Mutations in a minibinder against an ABM domain-containing protein

The target was an ABM domain-containing protein from Dothideomycetes.

Target sequence: MAEIEIIAIMKPKPGKAGRVQELLADMSKHVQANEPGTLKYHLQVETKGDAPSIFVLERYKDKASLGAHGSSPEFKAFQKTLAKEGLLAEFKVYYTKGFGGFASRL

Starting binder sequence: SNVNENDLKRVRVILYELGDGGFRVTVNWESDEGDTAKLVRVFKLLDYAFDFLYGVVMDRSMPPSEAEELYEKLAAEDEAMAAKLEAAAQ

Modelled complex:
């Protein structure tokens, strides 16, 4: 079975990046504790701007593991909160694959 | 000949808010041979735009025809919920 790699890019509305980061931090704790099929869930944000883009770098063991994440009550609650609080201007998803490099020296 | 949907493997999904408050989801497909397909759909409520986006994302092999079926289902729910919320606001 082929692993699935995704980069999600969230463009928050001006002034809303901090709130999106809080929600993603909570989501990542849930994923780390409860979704062993999610092999990577790394959060990064642009260093400047009033609407810095937020990047979620994801890797899943298989399609079932991606499905478990996408259908979880916690992920659906996250989606509803993003909608209810009007936090995002744009959301992009790319399917990717690794072609080289290294994860971390440490 | 028509493009074999199963060869359309590189998927990009973009959701953004329109100036009038609606939400647009664009799905692009591309094959290794450079064939493309595109679907652009609008929702009244962000919840349903998200459900559409993640439905497509969760099945990276979902061809345009299946994405259209998913859209039709979610669009009906989107319209019904938008009407309900409008009625409650009166």

All structures and binding outcomes described here were computed predictions, not measurements.

1. Mutating binder aspartate 59 to tryptophan and arginine 60 to phenylalanine was predicted to impair binding severely. In the starting design, loop residue Asp59 formed a salt bridge with target Lys63, while Arg60 lay against target Tyr95 and made a backbone hydrogen bond to it. The variant could not be placed reliably on the target, so loss of the ion pair was only a possible cause.

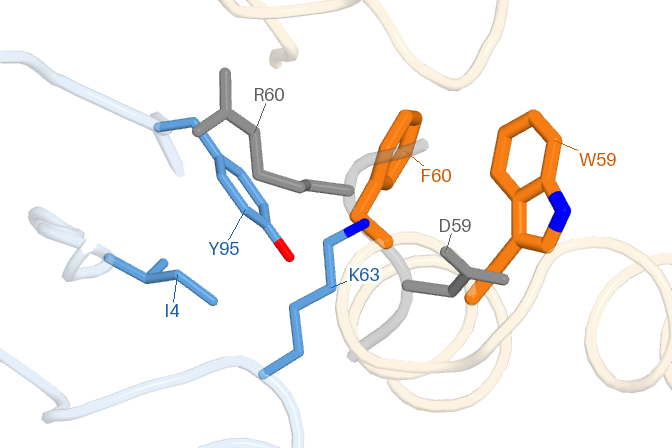
Aspartate 59 to tryptophan and arginine 60 to phenylalanine, with old side chains gray, new ones orange, and target Ile4, Lys63 and Tyr95 blue. Each close-up shows one of several predicted models, with close polar atoms joined by dashes; the text goes by what most predictions agree on, which may be fewer bonds.

2. Changing binder leucine 15 to arginine and methionine 58 to tyrosine gave a poorer predicted binder. In the parent, Leu15 paired its strand backbone with target Phe91, and helical Met58 rested on target Gly70. The added charge or the rigid ring may have fitted badly, but the modelled complex was too uncertain to tell.

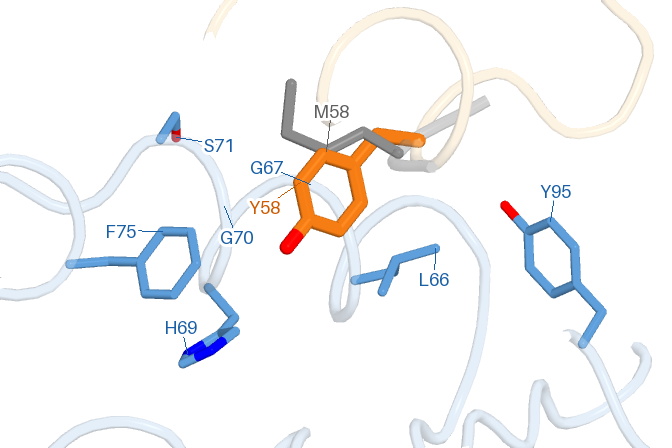
Methionine 58 to tyrosine, with target residues including Leu66, Gly67, Gly70 and Phe75.

3. The binder mutation arginine 60 to glutamate was predicted to be beneficial. This loop residue exchanged its contacts with target Tyr95 for packing against target Ile4, while binder Val11 gained a backbone hydrogen bond with Tyr95. The extended strand pairing may have supplied the advantage. This variant became the parent.

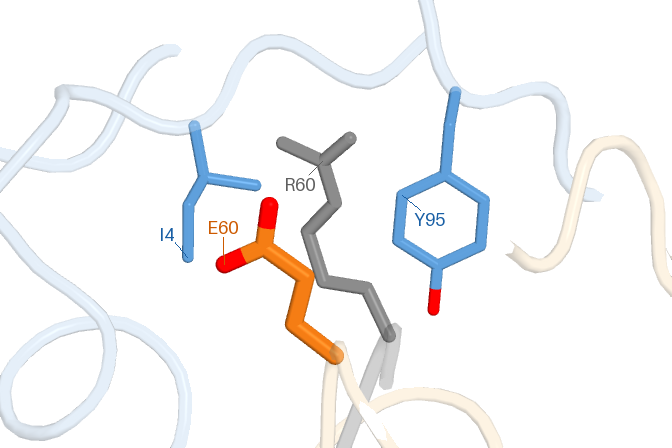
Arginine 60 to glutamate, with target Ile4 and Tyr95.

4. A variant carrying leucine 15 to valine and tyrosine 54 to proline was inferior by the score. Val15 kept the backbone bond to target Phe91, but where Tyr54 had rested against target Phe75, Pro54 only grazed target Gln79. Binder Val57 also lost contact with target Val93. Proline plausibly disturbed the binder helix, although it was not tested alone.

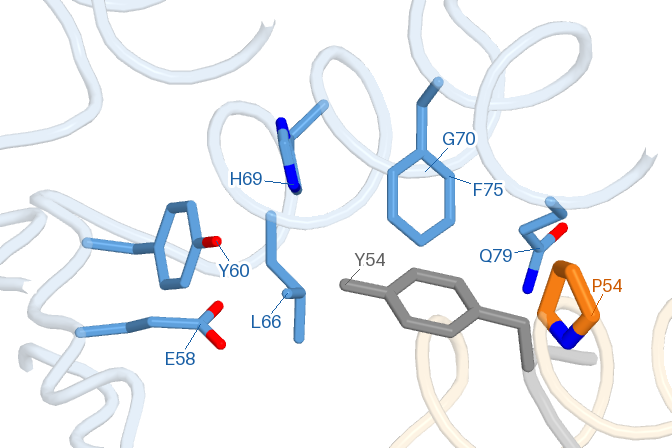
Tyrosine 54 to proline, with target residues including Gly70, Phe75 and Gln79.

5. Together, binder arginine 12 to tyrosine and valine 13 to alanine were predicted to be strongly deleterious. Tyr12 still met target Tyr94, Ala13 still paired with target Val93, and binder Ile14 gained contact with target Glu90. These contacts did not explain the decline, though alanine's small size and weaker preference for strands may have contributed.

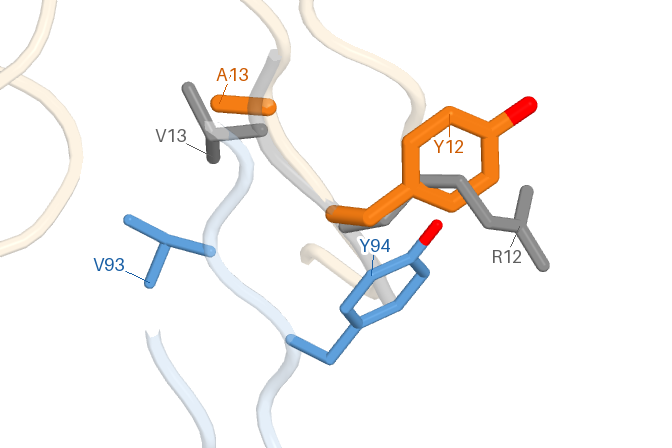
Arginine 12 to tyrosine and valine 13 to alanine, with target Val93 and Tyr94.

6. Mutating binder phenylalanine 50 to tryptophan and glutamate 60 to arginine produced a much poorer predicted binder. The larger ring on the helix kept target Gln79 and Phe91 and also reached Phe75. Arg60 touched target Ile4 and Tyr95 and hydrogen-bonded to the backbone of target Glu3, but binder Val11 lost its backbone bond to Tyr95. Wider contact thus did not ensure a better fit.

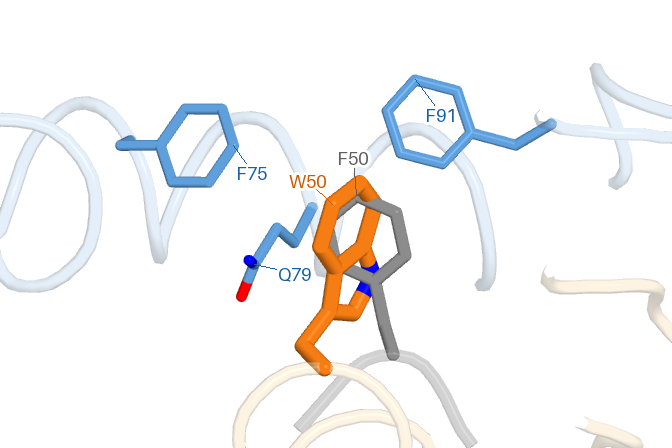
Phenylalanine 50 to tryptophan, with target Phe75, Gln79 and Phe91.

7. The variant combining aspartate 51 to asparagine with glutamate 60 to arginine was far inferior by the score. Helical Asp51 had brushed target Gln79, whereas Asn51 found no consistent partner, and binder position 60 shifted from target Ile4 to Tyr95. Both mutations removed negative charge, but these modest contact changes left the size of the penalty unexplained.

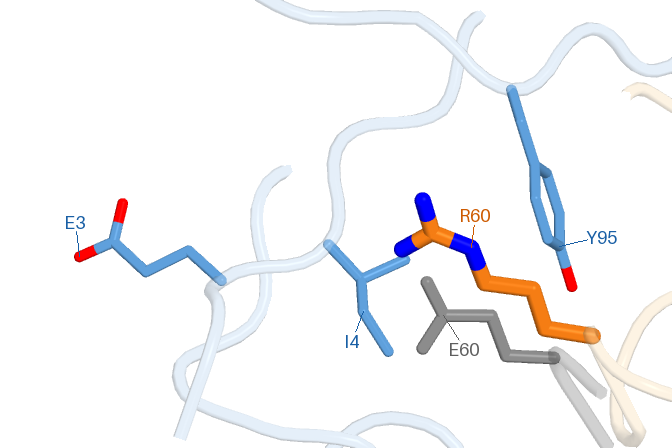
Glutamate 60 to arginine, with target Glu3, Ile4 and Tyr95.

8. Aspartate 47 to asparagine, in the binder helix, was predicted to impair binding greatly. Marginal contacts with target Lys80 and Ala83 gave way to an equally faint one with target Gln79. Farther away, the backbone bond between binder Val11 and target Tyr95 disappeared, which suggested a change in how the binder sat.

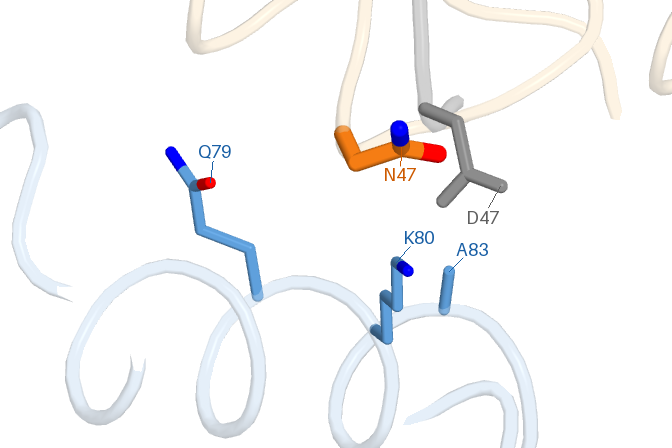
Aspartate 47 to asparagine, with target Gln79, Lys80 and Ala83.

9. Binder valine 13 to isoleucine with aspartate 47 to glutamate was predicted to be deleterious. Ile13 preserved the pairing with target Val93, and Glu47 only skimmed target Gln79 and Lys80, but binder Val11 again lost its bond to target Tyr95. Each side chain grew by a methylene group without changing charge, so size or shape was the likelier problem.

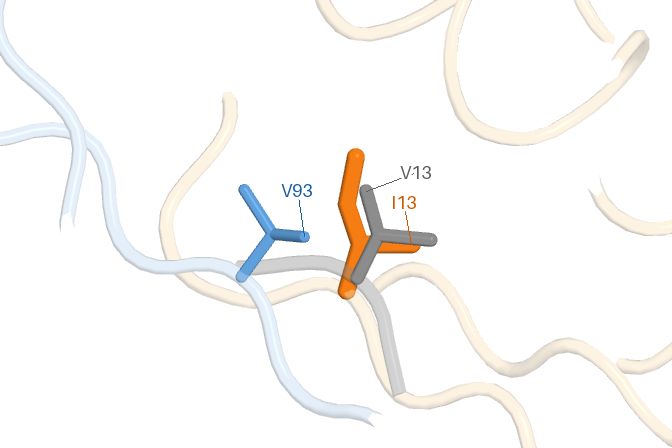
Valine 13 to isoleucine, with target Val93.

10. Tyrosine 16 to leucine, in the binder strand, was predicted to be neutral. Leucine lay against target Glu90 as tyrosine had, implying that neither the aromatic ring nor its hydroxyl was needed there. The parent was retained.

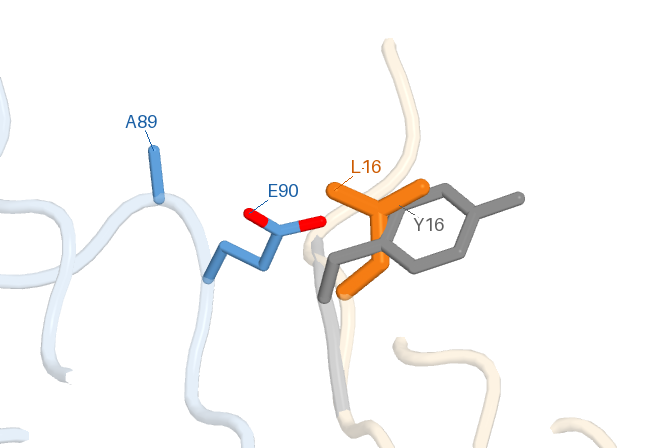
Tyrosine 16 to leucine, with target Ala89 and Glu90.

11. Changing binder glutamate 17 to isoleucine and valine 57 to serine gave a far poorer predicted binder. Strand residue Glu17 had formed a salt bridge with target Lys13 and a backbone bond with target Ala89, while helical Val57 had packed against target Val93 and Tyr95. No dependable binding orientation emerged for the variant. Losing the complementary charge, the nonpolar packing or both could have been responsible.

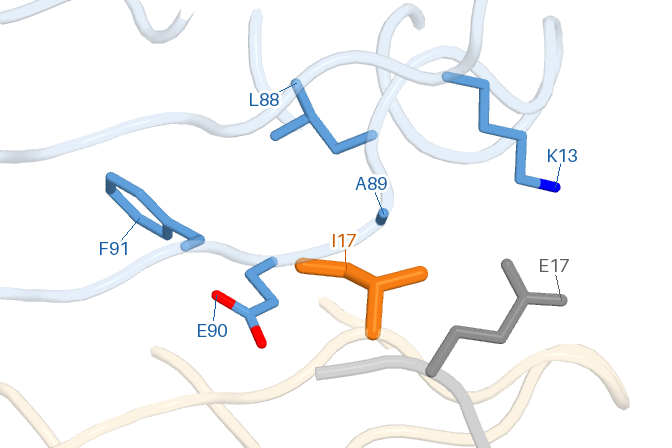
Glutamate 17 to isoleucine, with target Lys13 and Leu88 through Phe91.

12. The binder mutations leucine 46 to phenylalanine and glutamate 60 to arginine were predicted to improve binding. Leu46 had touched target Ala83, and the larger ring also reached Leu82 on the same target helix. Binder Asp47 and Asp51 gained hydrogen bonds to target Gln79, and binder Ile14 met target Glu90. Arg60 returned to target Tyr95, which lost its backbone bond with binder Val11. Since restoring arginine undid an earlier favorable mutation, Phe46 was the likelier contributor, though it was never isolated. Both mutations were carried forward.

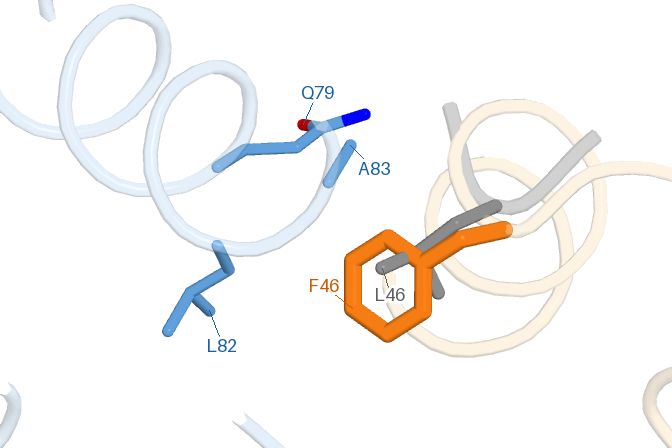
Leucine 46 to phenylalanine, with target Gln79, Leu82 and Ala83.

13. A variant with arginine 10 to valine and tyrosine 16 to lysine was far superior by the score. Val10 kept the contact with target Tyr95, Lys16 only lightly touched target Ala89 and Glu90, and binder Val11 regained its backbone bond to Tyr95. Valine may have steadied the strand, and lysine may have suited the acidic Glu90, against which tyrosine had packed. Their effects were not separated, and the double mutant became the parent.

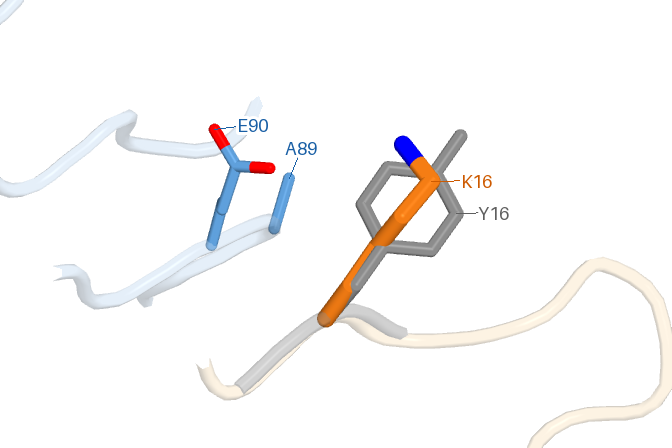
Tyrosine 16 to lysine, with target Ala89 and Glu90.

14. Binder valine 10 to isoleucine with valine 13 to phenylalanine was predicted to be highly deleterious. The respective contacts with target Tyr95 and Val93 survived. However, binder Tyr54 left target Phe75, binder Met58 moved from target Gly70 to Leu66, and binder Asp59 stopped packing against target Lys63. Extra bulk on the strand may have displaced the binder helix and the following loop.

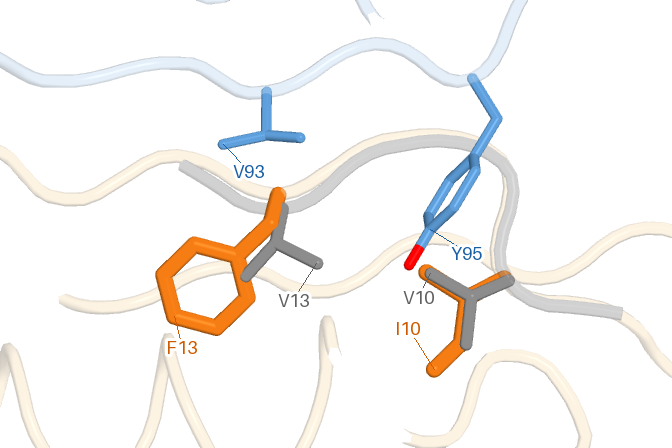
Valine 10 to isoleucine and valine 13 to phenylalanine, with target Val93 and Tyr95.

15. Mutating binder aspartate 47 to serine left predicted binding essentially unchanged. A backbone hydrogen bond to target Gln79 gave way to glancing contacts with Gln79 and Ala83. Binder Asp51 lost a salt bridge with target Lys76, while binder Phe46 reached target Leu88, perhaps in compensation. Negative charge at position 47 therefore seemed dispensable in this parent, which was kept.

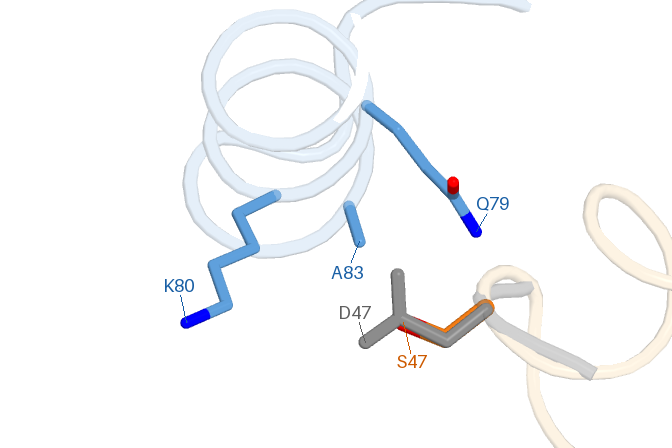
Aspartate 47 to serine, with target Gln79, Lys80 and Ala83.

16. The variant bearing arginine 12 to alanine was comparable to the parent by the score. Even a methyl side chain maintained contact with target Tyr94, suggesting that arginine's length and charge added little at this strand position. The mutation was not carried forward.

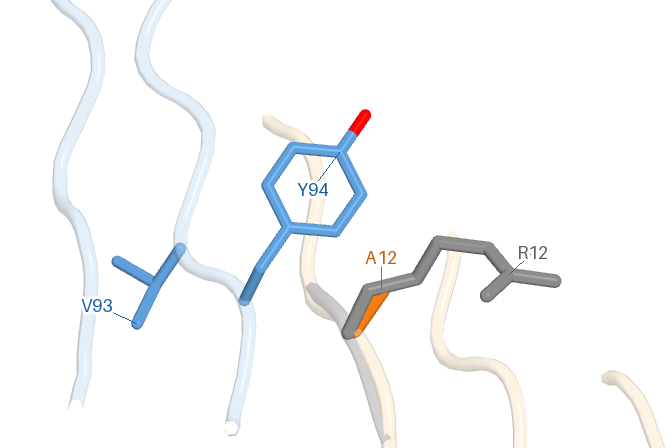
Arginine 12 to alanine, with target Val93 and Tyr94.

17. Binder valine 11 to threonine and arginine 60 to glutamine were together predicted to be neutral. Threonine, branched like valine, preserved the backbone bond with target Tyr95, and glutamine took over arginine's packing against that residue. Neither interaction appeared to need the original side chain, and the parent stood.

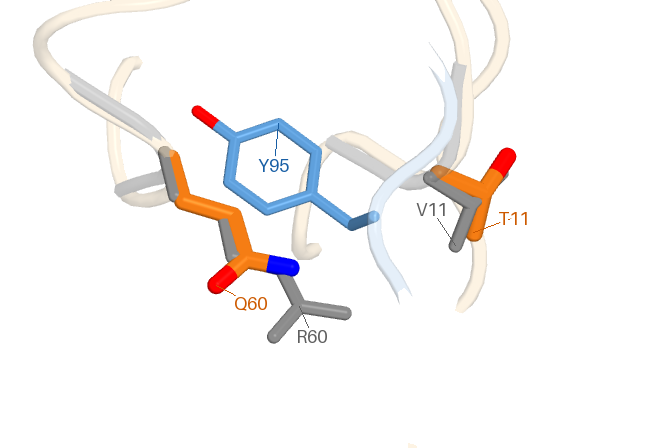
Valine 11 to threonine and arginine 60 to glutamine, with target Tyr95.

18. Changing binder isoleucine 14 to tyrosine and phenylalanine 50 to glutamine was predicted to impair binding. Tyr14 kept target Glu90 and Lys92 and added a hydrogen bond to Glu90, which also formed a salt bridge with binder Lys16. Gln50 bonded to the backbone of target Gln79 but gave up target Phe75 and Phe91. Binder Asp47 and Asp51 lost their bonds to Gln79, and Asp51 its salt bridge with target Lys76. The new polar interactions apparently did not repay the losses along the helix.

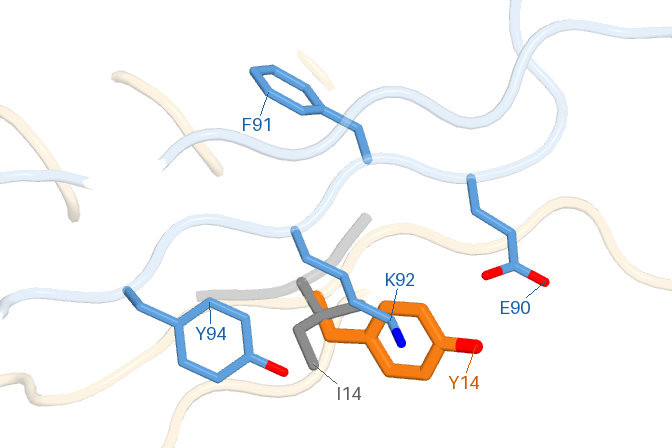
Isoleucine 14 to tyrosine, with target Glu90, Phe91, Lys92 and Tyr94.

The best design was variant 13, a far better predicted binder than the start. Its net mutations were arginine 10 to valine, tyrosine 16 to lysine and leucine 46 to phenylalanine.

Final binder sequence: SNVNENDLKVVRVILKELGDGGFRVTVNWESDEGDTAKLVRVFKLFDYAFDFLYGVVMDRSMPPSEAEELYEKLAAEDEAMAAKLEAAAQ

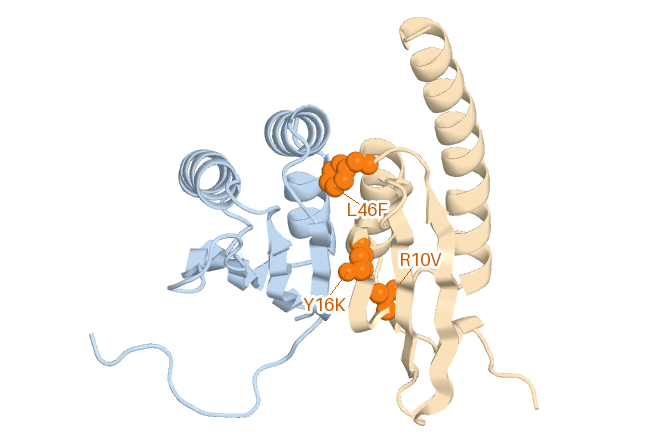
The final complex, with the target pale blue, the binder pale orange and side chains that differ from the start as orange spheres.

Overall, the predictions favored a binder strand whose backbone at positions 11, 13, 15 and 17 paired with target Tyr95, Val93, Phe91 and Ala89. They preferred Val10 and Lys16 as a pair, and valine at 13, although its smaller and larger replacements always came with another mutation. On the binder helix, they favored aromatic Phe46 against target Leu82 and Ala83, and Phe50, Leu53 and Tyr54 around target Phe75 and Phe91. Nonpolar binder Val57 and Met58 covered target Val93 and Gly70, while acidic binder Glu17, Asp51 and Asp59 matched target Lys13, Lys76 and Lys63, respectively.

Binder positions 11, 12, 16 and 60 tolerated some variation, and position 47 accepted serine in one parent but not asparagine in another. On the evidence of paired mutations, the predictions disfavored proline in the helix, tryptophan or glutamine at 50, aromatic residues at 59 and 60, and giving up the charge of Glu17 or the nonpolar surface of Val57.